User: The target is a bacterial DUF1579 family protein: MDFEDWKEKLIGEWQGNTELYLEPPPKPGIASASKLSVAPVAGGSFIEINYDWTHEGEAQAGLLLVGYDEENAASAAWVDSFHMSSKVMPFTGTAVEGGATLLGSYEAPPGPDWGWRIVIRPLSANEFQIVMHNISPEGQEDLAVQAQYTRG

The starting minibinder is: MARRRRRKRIVEIIEESRDGNRITFIVIDDDGDRWRFVYELEDGELTLIWPMWFWKEKDRDRRRR

In silico complex, binder last:
Amino acid sequence: MDFEDWKEKLIGEWQGNTELYLEPPPKPGIASASKLSVAPVAGGSFIEINYDWTHEGEAQAGLLLVGYDEENAASAAWVDSFHMSSKVMPFTGTAVEGGATLLGSYEAPPGPDWGWRIVIRPLSANEFQIVMHNISPEGQEDLAVQAQYTRG
Amino acid sequence: MARRRRRKRIVEIIEESRDGNRITFIVIDDDGDRWRFVYELEDGELTLIWPMWFWKEKDRDRRRR
């Protein structure tokens, strides 16, 4: 999938809901309203995904910067006031299903590093998802964030 | 050669709670960052099943003891 094709489909204003999971099942997610915008940046070589959300009455915000290489390579950087508010988390990945799957890692003390997956999944011209998984050192993935957006 | 980065360490446990076989700790690492760790107890062993590597709490720490 060519990044230029998907860039045009994502640019704009979006609204929806995001669910945060504080632990694996059976604990349910915690939902909050979310607004999200996608804009071209750095001369159009990248898109910037800006969003807000809420946790326990506190306003939260995040930014995902995404660039595509030719043919399927993707790279990204993520910041979020709740998750990694003081640090920039780098990701690499590929275009899949008309969107991207992005993989990063973080240092969870005192053990080995854990993984984090972000999937950007366009569902139609007017609907897309961002889904994130926490990945244990053994490779087990559990849902951490599930956000659903419609244009508007 | 680039300086080797030190591994993070837990320096303080500020809360502990239990729900069934899961034990949740709120901790502070040696950079001052907060974590919510969930461990699962199975056959006498604790396994870390969920780090949340950055956790904001309302000024709970500033409440004294």
């Amino acid at each position: 999938m060519d990044f230029e094709d998907w860039k045009e489909k994502l640019i704009g204003e979006w609204q929806g809901n995001t669910e945060l999971y504080l632990e694996p099942p059976p604990k349910p997610g915690i939902a909050s309203a979310s607004k999200l915008s996608v804009a071209p940046v750095a001369g159009g070589s990248f898109i910037e995904i800006n969003y807000d959300w809420t946790h326990e009455g506190e306003a939260q915000a995040g930014l995902l910067l995404v660039g595509y290489d030719e043919e399927n390579a993707a790279s990204a950087a993520w910041v979020d006031s709740f998750h990694m508010s003081s640090k920039v988390m780098p990701f690499t990945g590929t275009a899949v299903e008309g969107g991207a799957t992005l993989l990063g890692s973080y240092e969870a003390p005192p053990g080995p590093d854990w993984g984090w997956r972000i999937v950007i999944r366009p569902l139609s011209a007017n609907e897309f998802q961002i889904v994130m998984h926490n990945i244990s050192p053994e490779g087990q993935e559990d849902l951490a964030v599930q956000a659903q957006y419609t244009r508007g | 050669m680039a300086r080797r980065r030190r591994r993070k360490r837990i320096v303080e446990i500020i809360e502990e709670s239990r729900d069934g076989n899961r034990i949740t700790f709120i901790v502070i690492d040696d950079d001052g960052d907060r974590w919510r760790f969930v461990y699962e107890l199975e056959d006498g062993e604790l396994t870390l099943i969920w780090p949340m590597w950055f956790w904001k709490e309302k000024d709970r720490d500033r409440r004294r003891r």

Where do they meet?

Reply: The target offers an aromatic patch around Phe82, Tyr106 and Trp114, flanked by proline-rich loops bearing the acidic Glu23, Glu107 and Asp113. All structures and outcomes here are computed, not measured. A candidate becomes the working design only if it is predicted to bind better.

User: Weaker or stronger: the binder with F54V?

Reply: Neither, by prediction. Valine packs against the target's Phe82 as phenylalanine does, so a smaller hydrophobic group seems sufficient for that contact.

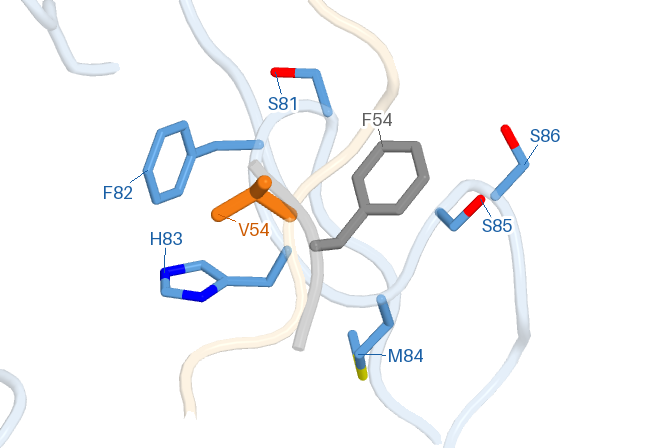
F54V near target Phe82, with the old side chain gray, the new one orange and target residues blue. Throughout, dashed lines are the polar contacts of just the one model drawn; only those that persist from model to model count as bonds in the text.

User: Evaluate R36E+K56R against the working design.

Reply: It probably binds far more weakly. The binder's Arg36 forms a salt bridge with target Glu23 and a hydrogen bond to the backbone of target Leu22. Glutamate loses both and likely repels Glu23. The new Arg56 only grazes target Ser85.

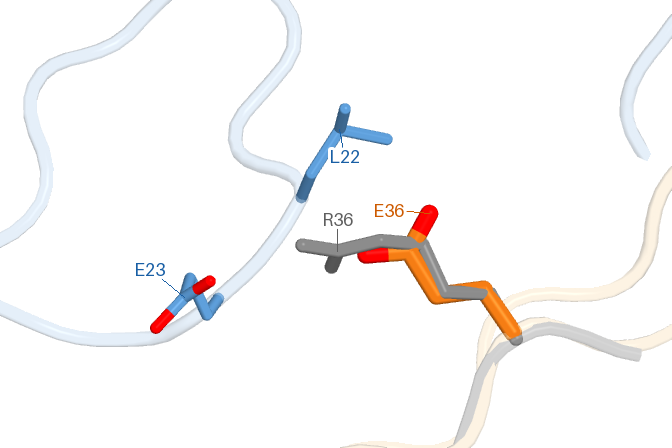
R36E beside target Leu22 and Glu23.

User: Does R7T+F54Y outperform the working design?

Reply: No, they are predicted to perform alike. Threonine gives up Arg7's salt bridges to target Glu107 and Asp113, and tyrosine leaves target Phe82. The contacts don't explain why this costs so little.

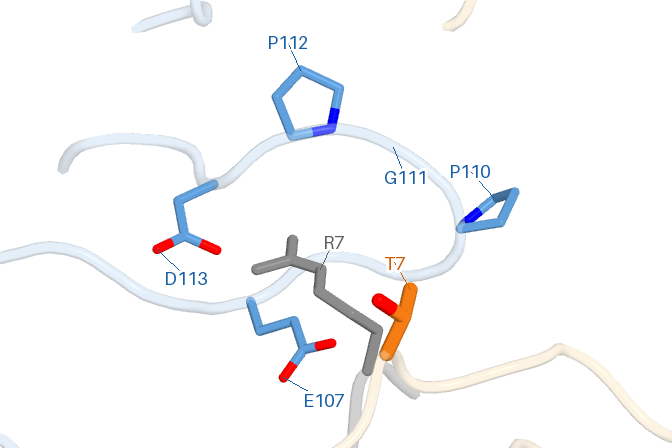
R7T near target Glu107 and Asp113.

User: Is R36Y weaker or stronger?

Reply: Weaker, in the model. Tyrosine still rests on target Leu22 but loses arginine's hydrogen bond and salt bridge, suggesting that packing alone is not enough here.

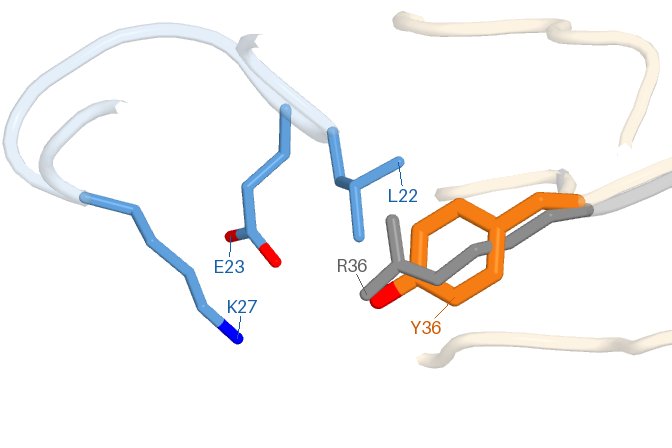
R36Y beside target Leu22 and Glu23.

User: How does D33H+I49M compare?

Reply: It probably underperforms. Histidine gives up Asp33's salt bridge to target Lys87, while methionine keeps isoleucine's contact with target Pro24. The lost charge pair is a plausible cause, though neither replacement is isolated.

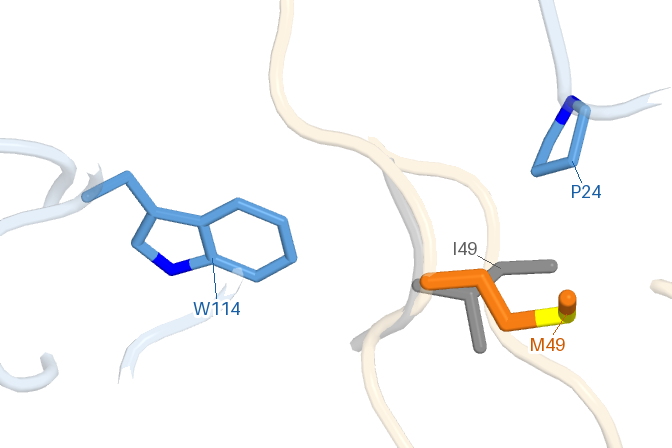
I49M near target Pro24 and Trp114.

User: Does I10V bind better?

Reply: No, the predictions are about level. The shorter loop residue loses target Pro110 but keeps Pro109, so the Pro110 contact appears dispensable.

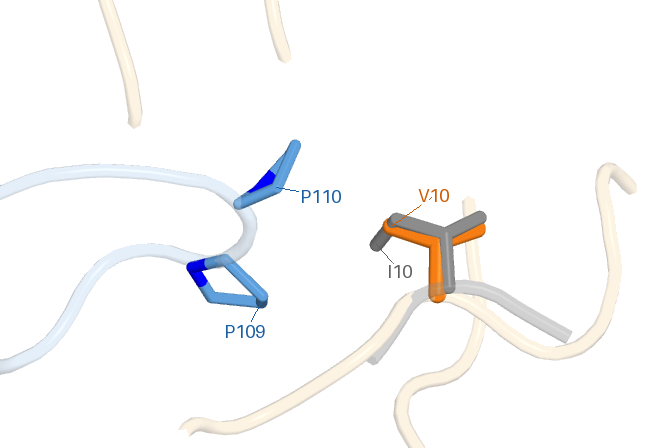
I10V beside target Pro109 and Pro110.

User: Weaker or stronger with R9H+M52R?

Reply: Much weaker, as modelled. Binder position 9 only brushes target Pro109 either way. Met52, in the binder's fourth strand, packs against target Leu20 and Phe82; arginine trades that for a hydrogen bond to His83. A charge probably suits this greasy spot poorly.

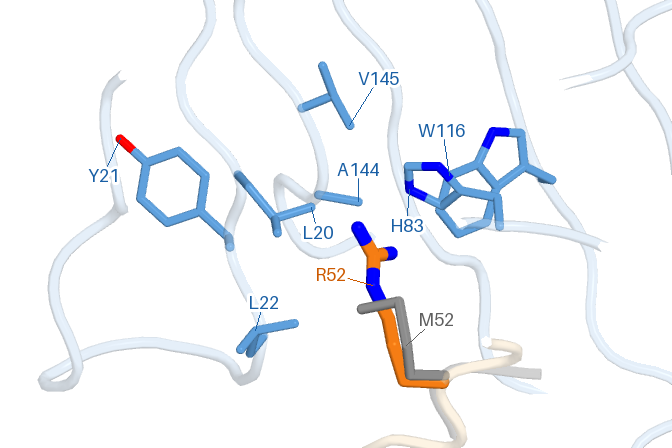
M52R among target Leu20, His83 and Trp116.

User: Evaluate I23V+E57S.

Reply: It probably outperforms the working design, and so replaces it. Neither position holds a steady target contact before or after. Elsewhere, binder Pro51 gains a backbone hydrogen bond to target Tyr106, and Met52 reaches target Trp116. The benefit seems indirect and cannot be assigned to either replacement.

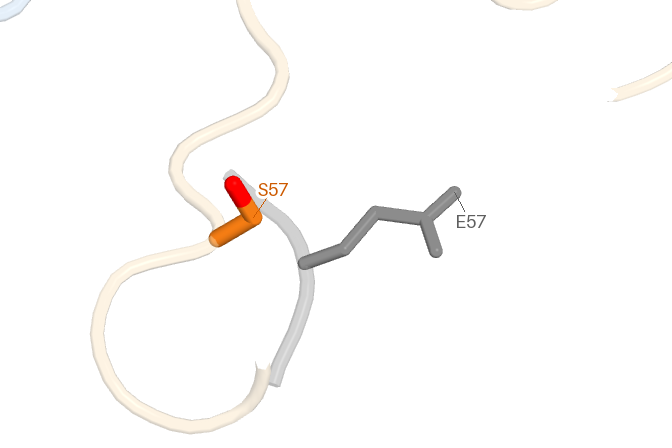
E57S, with no target residue close enough to draw.

User: Does K8N+V38I outperform this new working design?

Reply: No, it is predicted to fall far behind. Lys8 packs on target Glu107 and Pro109 and hydrogen-bonds to Glu107 through its backbone. Asparagine keeps only Pro109, which may loosen the binder's loop. Position 38 leans on target Glu23 either way.

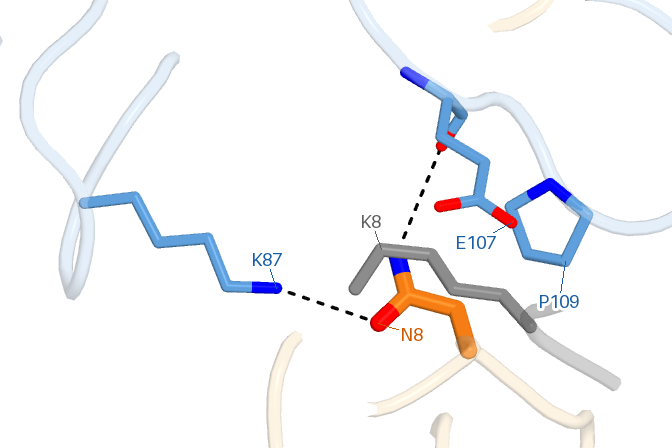
K8N near target Lys87, Glu107 and Pro109.

User: Is D29A+I49M weaker or stronger?

Reply: Far weaker, by prediction. Alanine drops Asp29's faint contact with target Pro109, methionine only skims target Pro24, and binder Arg7 and Lys8 lose bonds to target Glu107. Both candidates containing I49M fare worse, but each includes another replacement.

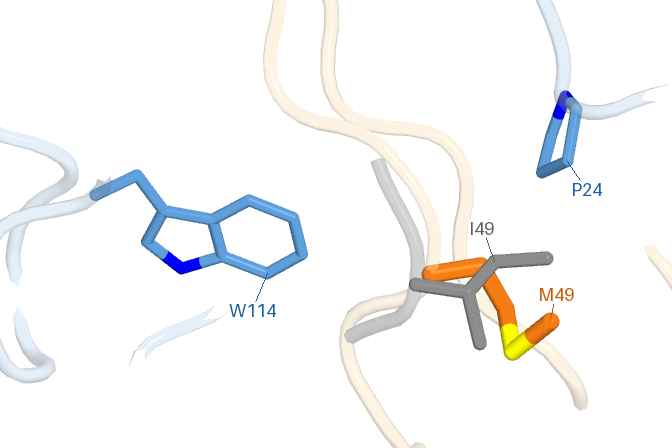
I49M beside target Pro24 and Trp114.

User: Assess R22L+F54Q.

Reply: It probably underperforms. The binder's Arg22 pairs with target Glu23 and donates hydrogen bonds to the backbone of Pro24 and Pro25. Leucine can do neither, which may explain the decline, since Gln54 retains the contact with target Phe82.

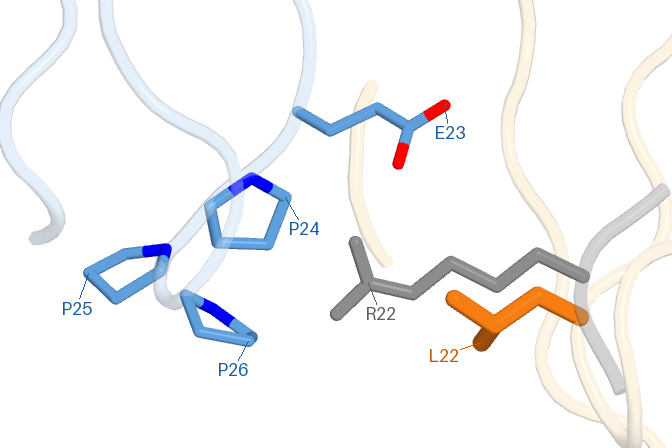
R22L near target Glu23, Pro24 and Pro25.

User: Does R6L+R36E bind better?

Reply: No, it is predicted to be far worse. The model cannot place this binder reliably, so its contacts are unknown. Arg6 has only a glancing contact with target Glu107 to lose, making the charge reversal opposite target Glu23 the likelier cause.

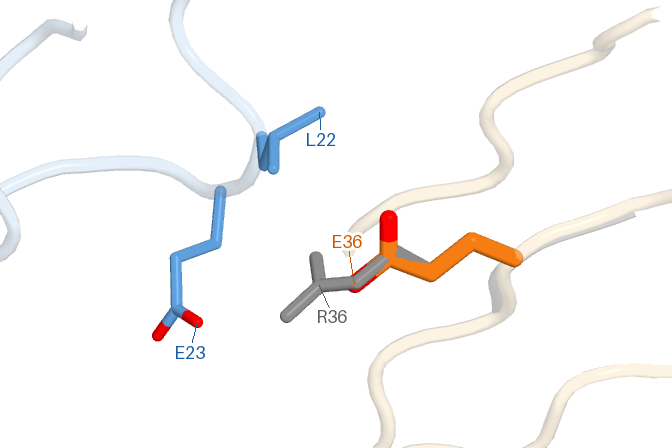
R36E near target Leu22 and Glu23.

User: Weaker or stronger: R7L+D59S?

Reply: Weaker, as computed. Leucine forfeits Arg7's salt bridges to target Glu107 and Asp113, while position 59 has no steady contact either way. The candidate with threonine loses those bridges without a penalty, so their loss is not a full explanation.

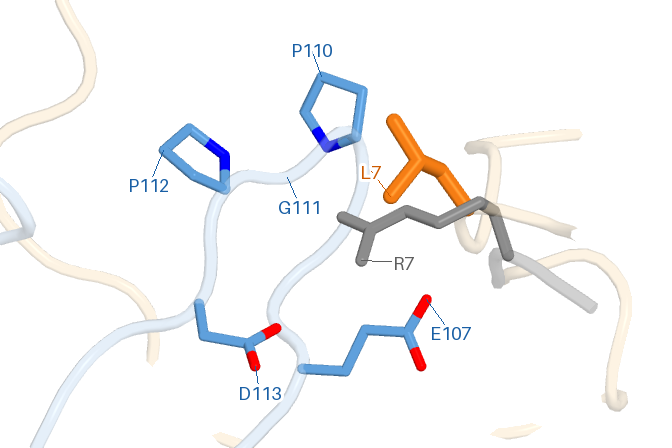
R7L near target Glu107, Pro110 and Asp113.

User: Evaluate W35L.

Reply: It probably underperforms by a wide margin. Trp35, in the binder's third strand, lies across target Tyr106 through Pro109. Leucine holds none of these contacts, apparently lacking the reach and flat face of the indole ring.

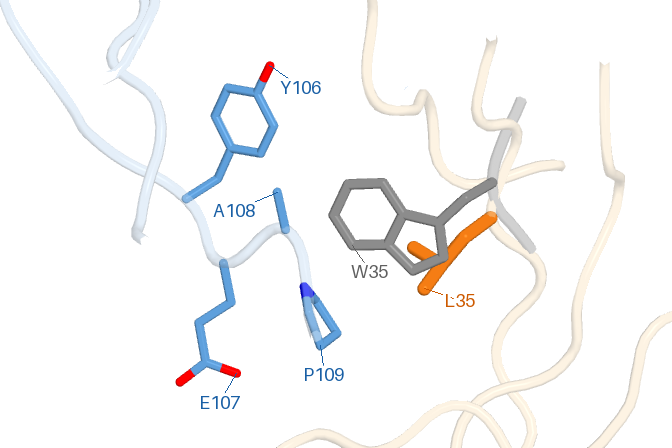
W35L beside target Tyr106, Glu107, Ala108 and Pro109.

User: Does W55P outperform the working design?

Reply: Yes, it is predicted to, and it is carried forward. Tryptophan only grazes target Glu56 and Phe82, whereas proline packs against Phe82. Binder Met52 and Phe54 also reach target Leu22, and Arg60 pairs with target Glu56. Proline's restricted backbone may hold this loop in a better-fitting shape.

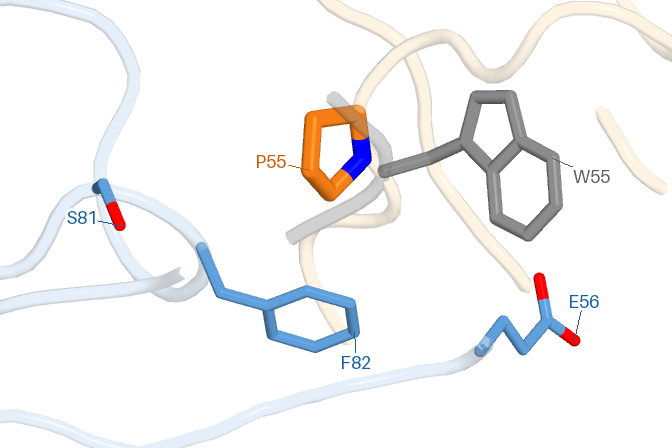
W55P near target Glu56, Ser81 and Phe82.

User: Is K8R weaker or stronger?

Reply: Neither, in the model. Arginine reproduces lysine's contacts with target Glu107 and Pro109, and sits similarly near the like-charged Lys87. Either long side chain seems to serve.

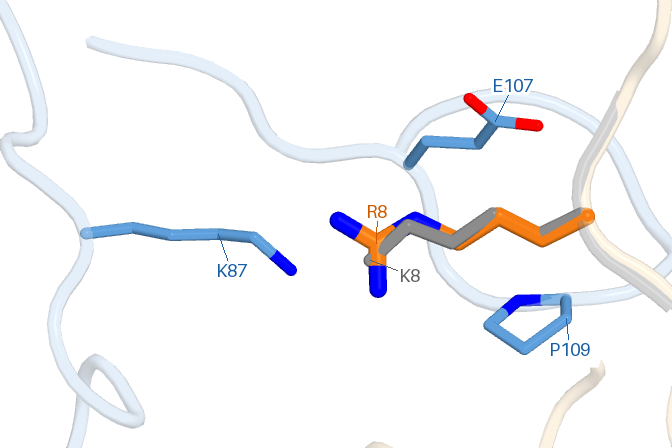
K8R near target Lys87, Glu107 and Pro109.

User: How does K8R+F54V compare?

Reply: It probably underperforms. Arg8 again keeps its contacts, but Phe54 now touches both target Leu22 and Phe82, and valine reaches only Phe82. With K8R neutral alone, the lost Leu22 contact is the likely cost. A replacement tolerated in the starting design need not stay harmless.

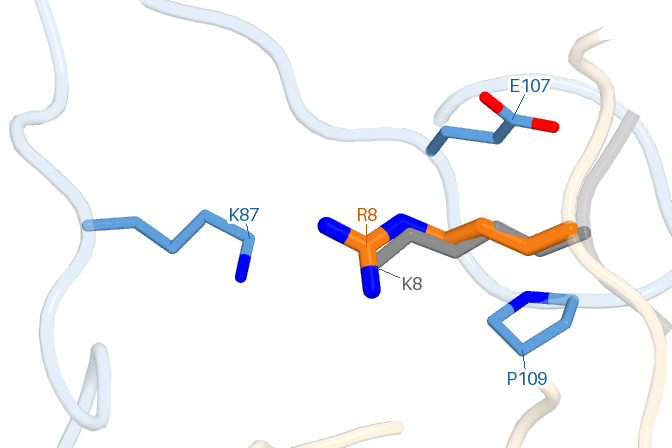
K8R beside target Lys87, Glu107 and Pro109.

User: Does K58V bind better?

Reply: No, they are predicted to perform alike. Valine turns a faint contact with the target's Glu58 into packing and a backbone hydrogen bond, while binder Arg36 stops packing on target Leu22. The changes may offset each other.

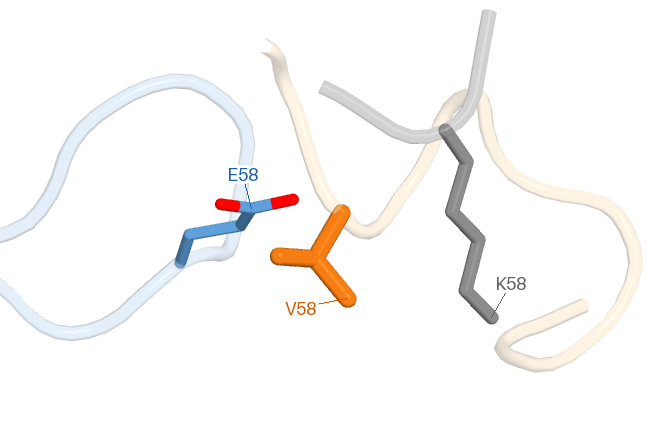
K58V beside target Glu58.

User: Which design is best overall?

Reply: The one carrying I23V+E57S+W55P, which has a confidently modelled interface and is predicted to bind far better than the start: MARRRRRKRIVEIIEESRDGNRVTFIVIDDDGDRWRFVYELEDGELTLIWPMWFPKSKDRDRRRR

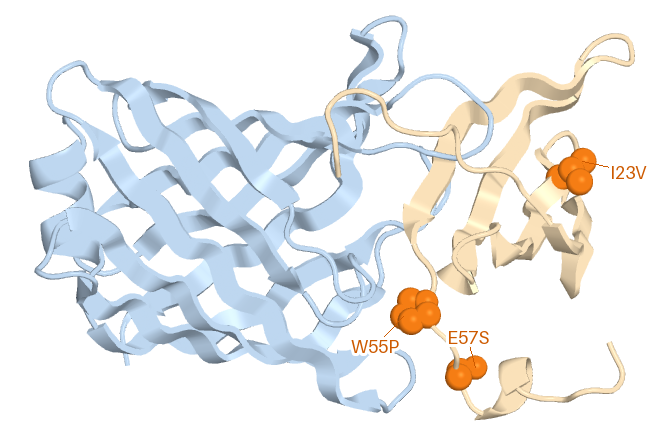
The final complex, with the target pale blue, the binder pale orange and side chains that differ from the start as orange spheres.

User: What does this target want from a binder?

Reply: The predictions favor a hydrophobic center: a broad aromatic at binder position 35 over target Tyr106 to Pro109, and a nonpolar side chain at 52 against Leu20 and Phe82. Binder Trp50, Pro51 and Trp53 also make extensive contacts, though no candidate varies them. Proline at 55 suits target Phe82, and alongside it phenylalanine at 54 appears preferable to valine.

Around that center, they favor arginine at binder position 36 and probably 22, facing target Glu23 and the neighboring backbone. Lysine or arginine suits position 8, and aspartate at 33 may help by pairing with target Lys87. The evidence for Arg7 is mixed.

The predictions argue against shrinking Trp35 to leucine and, judging from paired replacements, against an acid at 36, a charge at 52 or asparagine at 8.